The site on this phage tail assembly chaperone is a largely helical surface where leucines, isoleucines and phenylalanines lie close to lysines and acidic residues. The chemical problem is to cover the hydrophobic groups without leaving the neighbouring charges cut off from both water and a partner.

Target sequence: MDRSTMQEVEYDGRIFIIYKMNPLQGIATLKTLITKALPINLLSFLDADDKISKMFGGIKNIGKSEMSDDEFVELELKLLSNVSEVLKSGEVKIIDSAGNYQVQDLDNNMLINAFLLLKVVEVNYKDFFIELLQKLDGMEEKLTSKISEMTNSAQQSM

Starting minibinder, 90 residues: MEREILEILIELADQSGGNDDPDIKELRRTLREAKEDFDNGDEDRLRRNLVKVRRTIIRLLRNSDGFSPSVRFIYIVIAFFLVVILIQIN

This is the structural model for those sequences.
């Protein structure tokens, strides 16, 4: 495969395949992750004028959520819908469209679920943000060069 | 709002662990310099320090195989807020 639309990962002897979301699904999920799952306290902090709010804010709650339990489960299931396990019978999606686990010994292991959730985020967003930050770096350099050209031209004016 | 984003970035970098990692040390130092530059109104130094922050977080993201999944997630969140402040300043 030319571009990795998937990554194979191993945890505790089990082999999982993690797929990238389509772009629209990925953007919508990123919005939910940032506004509801992790940085909800950070967004409230941005609106706050109180230094004490900054002190106890969402930074100390990284990896914690102010979403309702039902909302968080919905997000987790959405992320895990991009994961398959490689079994002797073949590749099987770990979560069906109704949100039910389709493989054994996954619904009772919090650590492997946490591992898979973090890997879904990494597979979908790491390269996106690298590319975005590089594009912003290139735009800044072009702007700086343009300002220098304008300054040099002004110096040559009579 | 830019000041609050810089404070969030500093806290995220402080919470990420990896205290002996030179890129984490660089990230923390440069973010604090950027906040000082913002507080002093030194836009030229702020922009230069944000370029350093950007390049450091890209290295951390690219070379993240040695970090735990939770640390790698924190770097992605740092990248998001860095994009926000870079758009706000430009």
């Amino acid at each position: 495969m030319d571009r990795s639309t998937m990554q194979e990962v191993e945890y505790d002897g089990r082999i999982f395949i993690i797929y990238k979301m389509n772009p629209l699904q990925g953007i919508a999920t990123l919005k939910t992750l940032i506004t509801k799952a992790l940085p909800i306290n950070l967004l409230s902090f941005l609106d706050a004028d109180d230094k004490i709010s900054k002190m106890f804010g969402g930074i100390k709650n990284i990896g914690k959520s102010e979403m309702s339990d039902d909302e968080f489960v919905e997000l987790e299931l959405k992320l895990l819908s991009n994961v398959s396990e490689v079994l002797k019978s073949g590749e099987v999606k770990i979560i069906d469209s109704a949100g039910n686990y389709q493989v054994q010994d996954l619904d009772n292991n919090m650590l492997i679920n946490a591992f898979l959730l973090l890997k879904v985020v990494e597979v979908n967003y790491k390269d996106f943000f690298i590319e975005l930050l590089q594009k912003l770096d290139g735009m800044e350099e072009k702007l700086t060069s343009k300002i220098s050209e304008m300054t040099n031209s002004a110096q040559q004016s009579m | 709002m830019e000041r609050e984003i810089l404070e969030i970035l500093i806290e995220l970098a402080d919470q990420s662990g990896g205290n002996d990692d030179p890129d984490i040390k660089e990230l923390r130092r440069t973010l604090r310099e950027a906040k000082e530059d913002f507080d002093n109104g030194d836009e030229d130094r702020l922009r230069r320090n944000l370029v350093k922050v950007r390049r450091t977080i890209i290295r951390l993201l690219r070379n993240s195989d040695g970090f735990s999944p939770s640390v790698r997630f924190i770097y992605i969140v740092i990248a998001f807020f860095l994009v926000v402040i870079l758009i706000q300043i430009n």

All structures and changes in binding described here are computed predictions, and none has been checked by experiment. Each mutant is compared with the parent sequence, meaning the best design so far. Swaps are always in the binder, which meets the target mainly through its helices 3 and 4.

## Mutant 1

With E11S, E43M, L86I and N90M, predicted affinity rises. On helix 4, I86 keeps the leucine's contact with target L136, while the terminal M90 brushes target L136 and M139, where asparagine had no steady partner. Positions 11 and 43 make no lasting contact. Extra hydrophobic cover near the C-terminus may help, though no swap is isolated. All four are carried forward.

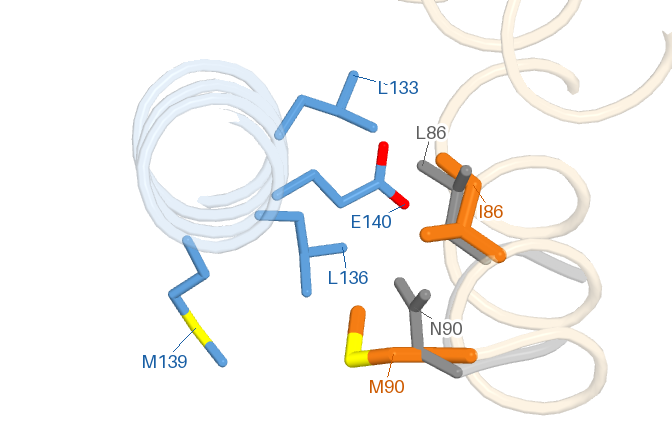
L86I and N90M beside target L136 and M139, with old side chains gray, new ones orange and target residues blue. Only one of the repeated predictions is pictured each time, with dashes for its possible hydrogen bonds; only those that persist from model to model count as bonds in the text.

## Mutant 2

S70V, F80A, I87F and I89L together are expected to enhance affinity. On helix 4, F80 lay against target I34, F56 and F129, whereas alanine touches only F129. Position 87 trades target M55 for I52 and L136, V70 still grazes target L118, and L89 has no steady contact. The binder shifts, so removing the ring at 80 may let the helix settle more favorably. This becomes the parent sequence.

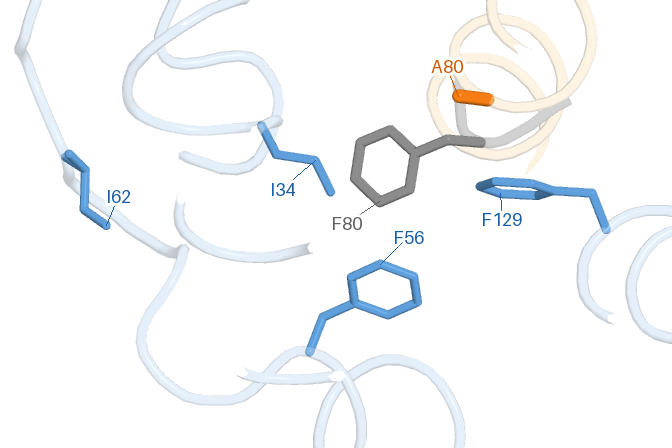
F80A among target I34, F56, I62 and F129.

## Mutant 3

The helix 3 swaps D44R, R47I and V51G improve predicted binding. R44 hydrogen-bonds to target S148, where aspartate had no partner. R47 only skimmed target E140, but I47 rests against E140, L143 and I147, and binder M43 now reaches I147 too. G51 makes little contact, and the salt bridge to target E140 passes from binder R54 to R55. The likely benefit is an interface extending farther along the target helix. All three swaps are kept.

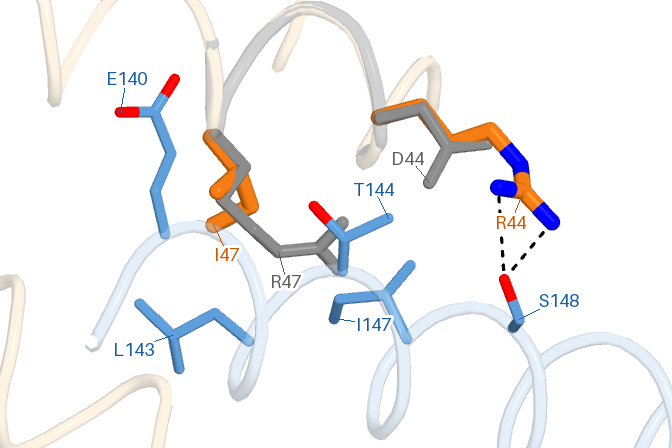
R47I and D44R near target E140, L143, I147 and S148, with the old binder laid onto the new pose.

## Mutant 4

With G51P, R72A, I86R and L89V, predicted affinity falls sharply. No reliable placement emerges, so only the old contacts offer clues. Alanine cannot keep R72's salt bridge to target E122, arginine puts a charge where I86 met target L136, and valine shortens the side chain facing target L143. Proline may also distort helix 3. The parent sequence stays.

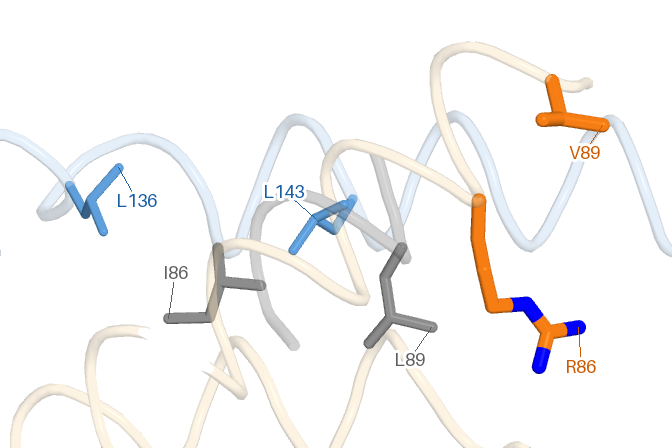
I86R and L89V by target L136 and L143, with the mutant laid onto the earlier design's pose.

## Mutant 5

The mutant carrying R48S, R54F, A80I and I86Q ranks far worse and is dropped. On helix 3, R54 lies across target L133, L136 and D137, pairs with the charge of D137 and hydrogen-bonds to the L133 backbone. Phenylalanine retains the packing but neither polar interaction, a plausible cost. I80 adds contacts with target I34 and L38, Q86 sets an amide against target L136, and position 48 stays marginal.

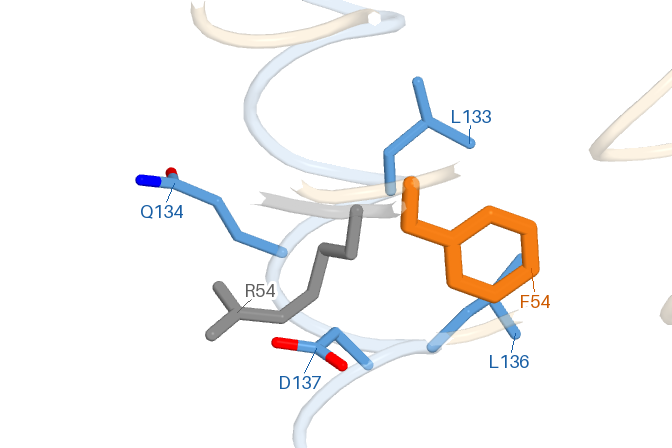
R54F against target L133, Q134, L136 and D137.

## Mutant 6

R54V, P69M and I86D are expected to reduce affinity greatly. The modelled complex is too uncertain to read. Valine cannot supply R54's polar bonds, aspartate brings a charge to the position facing target L136, and methionine replaces a proline that sat on target F115 and L118. Any of these could matter, and none is kept.

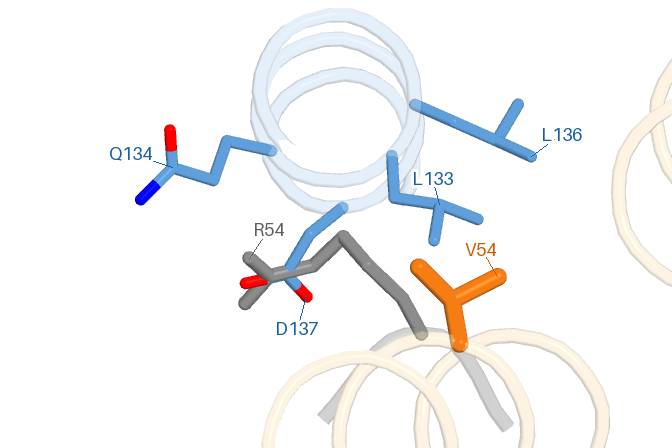
R54V near target L133, L136 and D137.

## Mutant 7

Predicted binding is reduced by M43F, R62W and L89E. The binder moves, and F43 only grazes target I147, which methionine covered. W62 keeps the contact with target I130. E89 still meets target L143, but a carboxylate is probably a poor neighbour for leucine, which cannot replace its lost water. The parent sequence is retained.

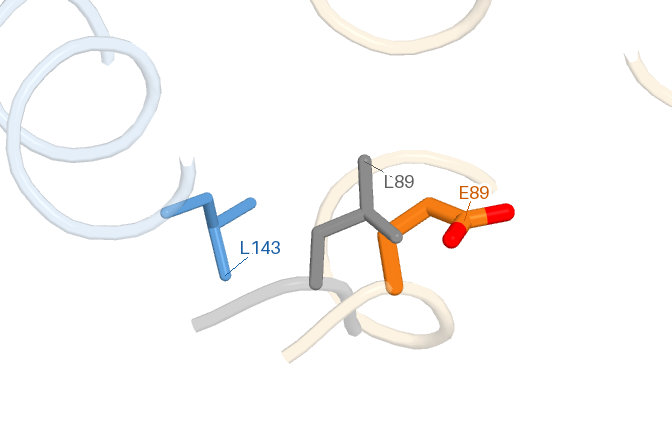
L89E next to target L143.

## Mutant 8

Combining I58F, A80F and V83I lowers predicted affinity. F58 adds target I130 to its contacts, F80 adds target L30 and I34, and I83 keeps valine's partners. Meanwhile binder I76 loses target V121, and binder L82 loses target L133. The larger side chains may gain local contact at the expense of fit along helix 4. They are discarded.

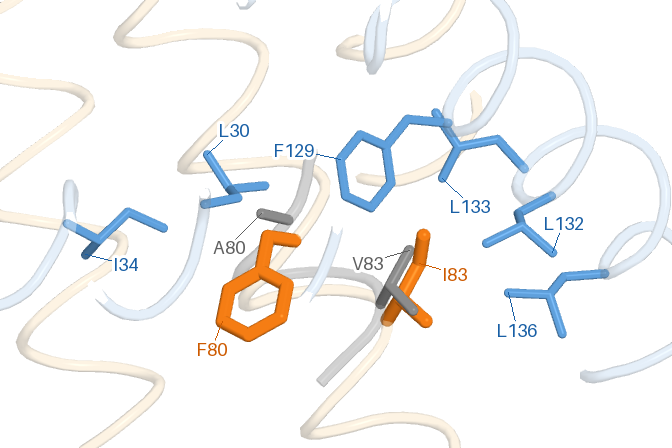
V83I and A80F among target L30, I34, F129, L132 and L133.

## Mutant 9

V77I, F81L and L89F leave predicted binding essentially unchanged. The binder repositions, with I77 still on target L38 and F89 still on target L143, while L81 gives up the ring's contact with target L38. These helix 4 positions appear to tolerate other hydrophobic residues, unless gains and losses cancel. The parent sequence stands.

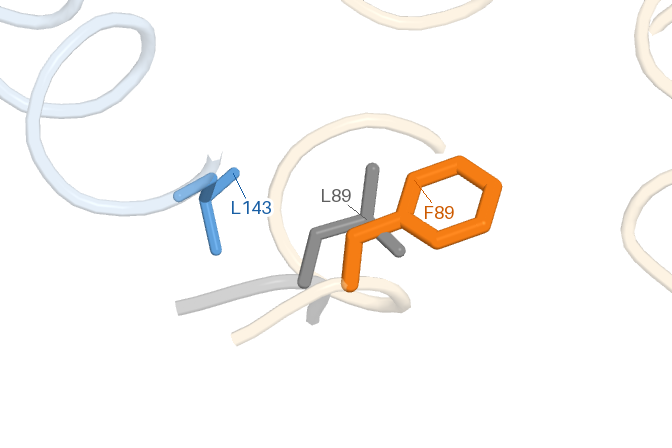
L89F beside target L143.

## Mutant 10

With R44N, R48M, R54T and F87R, the design ranks worse and is set aside. In a shifted pose, N44 loses the hydrogen bond to target S148, and R87 has only a glancing contact with target L136. M48 remains peripheral. T54 touches target L133 and D137 without arginine's polar bonds. Binder R55 picks up a salt bridge to D137, apparently too little to offset the combined losses.

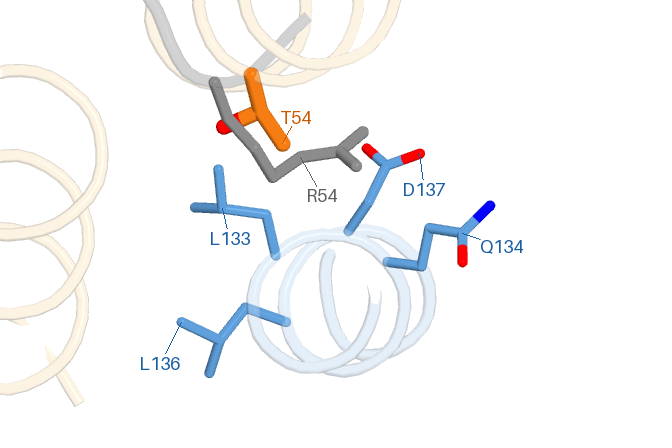
R54T facing target L133, L136 and D137.

## Mutant 11

Predicted affinity rises with R62Q, G66K, F73V and V84I. On helix 4, V73 keeps target L118 and V121 but lacks phenylalanine's reach to L38. Q62 still lies on target I130, and neither K66 nor I84 has a steady partner. Binder I76 loses target V121, and binder D65 approaches the like charge of target E122. The contacts do not explain the gain. This is the new parent sequence.

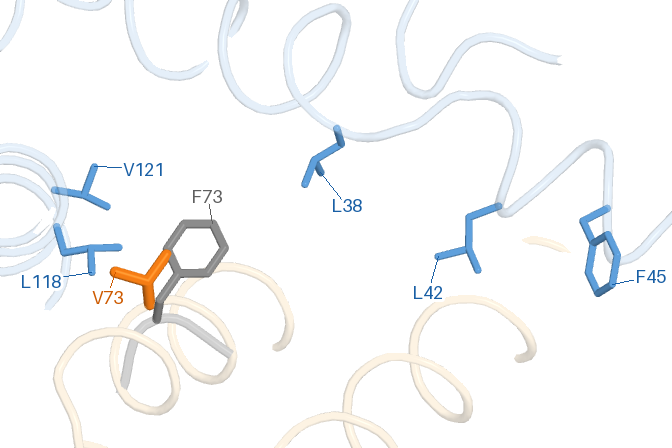
F73V with target L38, L118 and V121.

## Mutant 12

G51L, L61M, V70L and V73L strongly reduce predicted binding and are not kept. L51 now presses on target E140, M61 adds a backbone hydrogen bond with target K126, and positions 70 and 73 keep their partners. However, the binder shifts, separating its R44, I47 and Q62 from target S148, E140 and I130, respectively. Added bulk, perhaps where glycine was, may displace helix 3.

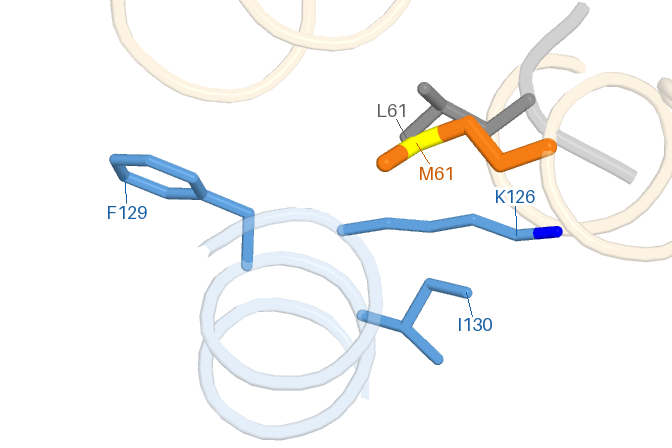
L61M beside target K126, F129 and I130.

## Mutant 13

After E7K, V53A, F81T and Q88S, the design ranks about the same. Positions 7 and 53 have no steady target contact. T81 leaves target L38 and skims L42, while S88 lightly touches target D49 and K51. As in mutant 9, the ring at 81 seems dispensable. The parent sequence is unchanged.

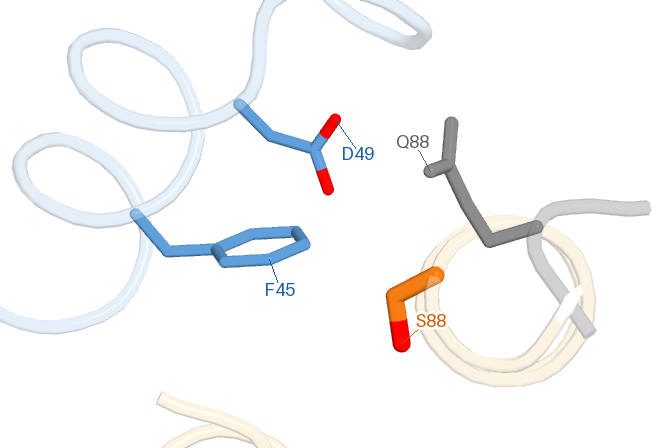
Q88S near target F45 and D49.

## Mutant 14

For E7D, R44Q, I47M and R54Y, predicted affinity falls steeply. Y54 covers the same target residues as arginine but loses the D137 salt bridge and the bond to the L133 backbone. Q44 no longer bonds to target S148, M47 holds only target L143, and D7 stays out of contact. Helix 3 probably loses its grip in two places, and the mutant is dropped.

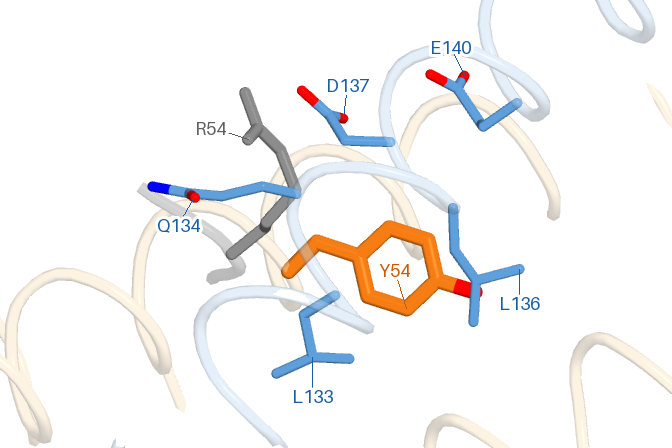
R54Y against target L133, L136, D137 and E140.

## Mutant 15

I8L, S11Y and R72K have little effect on predicted binding. On helix 1, L8 just reaches target L42 and Y11 finds no partner. K72 preserves the salt bridge to target E122 and remains near target K119, suggesting that either positive side chain serves here. The swaps are not carried forward.

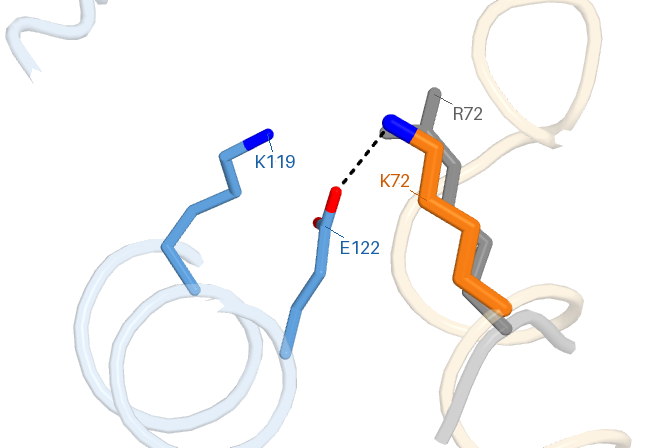
R72K with target K119 and E122.

## Mutant 16

I57V, R72H, A80Q and I86T are expected to reduce affinity substantially. H72 replaces the salt bridge to target E122 with a hydrogen bond, Q80 brings an amide to target F129, and T86 keeps target L136 but loses M139. V57 gains packing on target L133, yet the binder moves and helix 4 sheds contacts with target V121, K126 and L133. A more polar helix face is a plausible cause. The parent sequence remains.

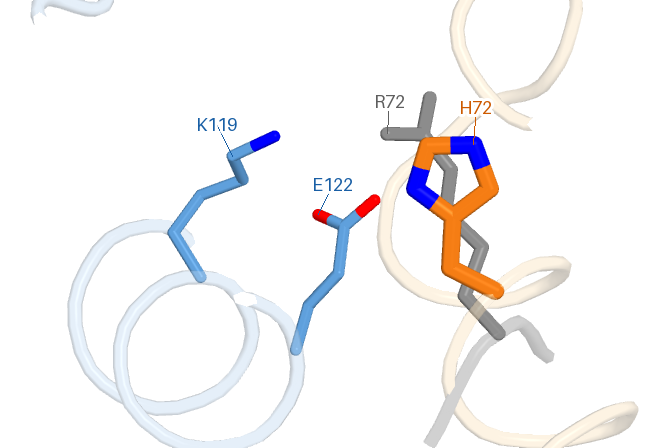
R72H beside target K119 and E122.

## Mutant 17

With Q62H, V73L, A80I and L89F, the mutant ranks far worse and is rejected. Each swapped residue keeps its partners, but the pose changes and binder I76 comes off target F129. That also happens in mutant 5, which shares A80I, so the branched side chain may crowd this spot. V73L appears in mutant 12 as well and could contribute.

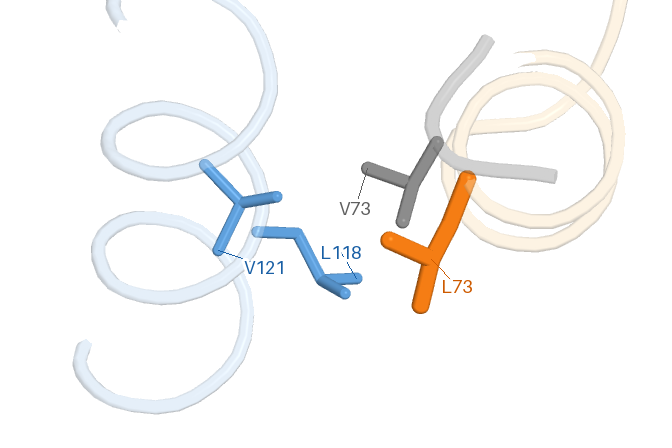
V73L against target L118 and V121.

## What the target wants

The best design is mutant 11, which includes the swaps from mutants 1, 2 and 3. It ranks far better than the start, and its interface is predicted with confidence.

Final sequence: MEREILEILISLADQSGGNDDPDIKELRRTLREAKEDFDNGDMRRLIRNLGKVRRTIIRLLQNSDKFSPVVRVIYIVIAAFLVIIIFQLM

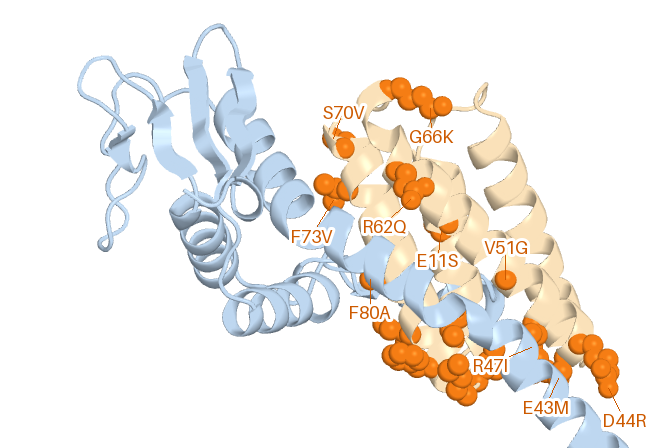
The final complex, with the target pale blue, the binder pale orange and side chains that differ from the start as orange spheres.

On binder helix 3, the predictions favor arginine at 54, whose aliphatic stem covers target L133 and L136 while its charged tip pairs with D137. They also favor hydrophobic M43 and I47 near target I147, R44 reaching target S148, and I58 and L61 over target L133 and I130.

On helix 4, they favor a hydrophobic face of modest bulk: V73 on target L118 and V121, then I76, A79, A80 and V83 around target F129, and I86, L89 and the terminal M90 along target L136, M139 and L143. Position 72 suits arginine or lysine opposite target E122.

The predictions argue against replacing R54, enlarging G51 or A80, removing the charge at 72, putting polar groups at 86 or placing an acid at 89. Every mutant combines several swaps, so these preferences are inferences, strongest where the pattern repeats, at 54, 80 and 86.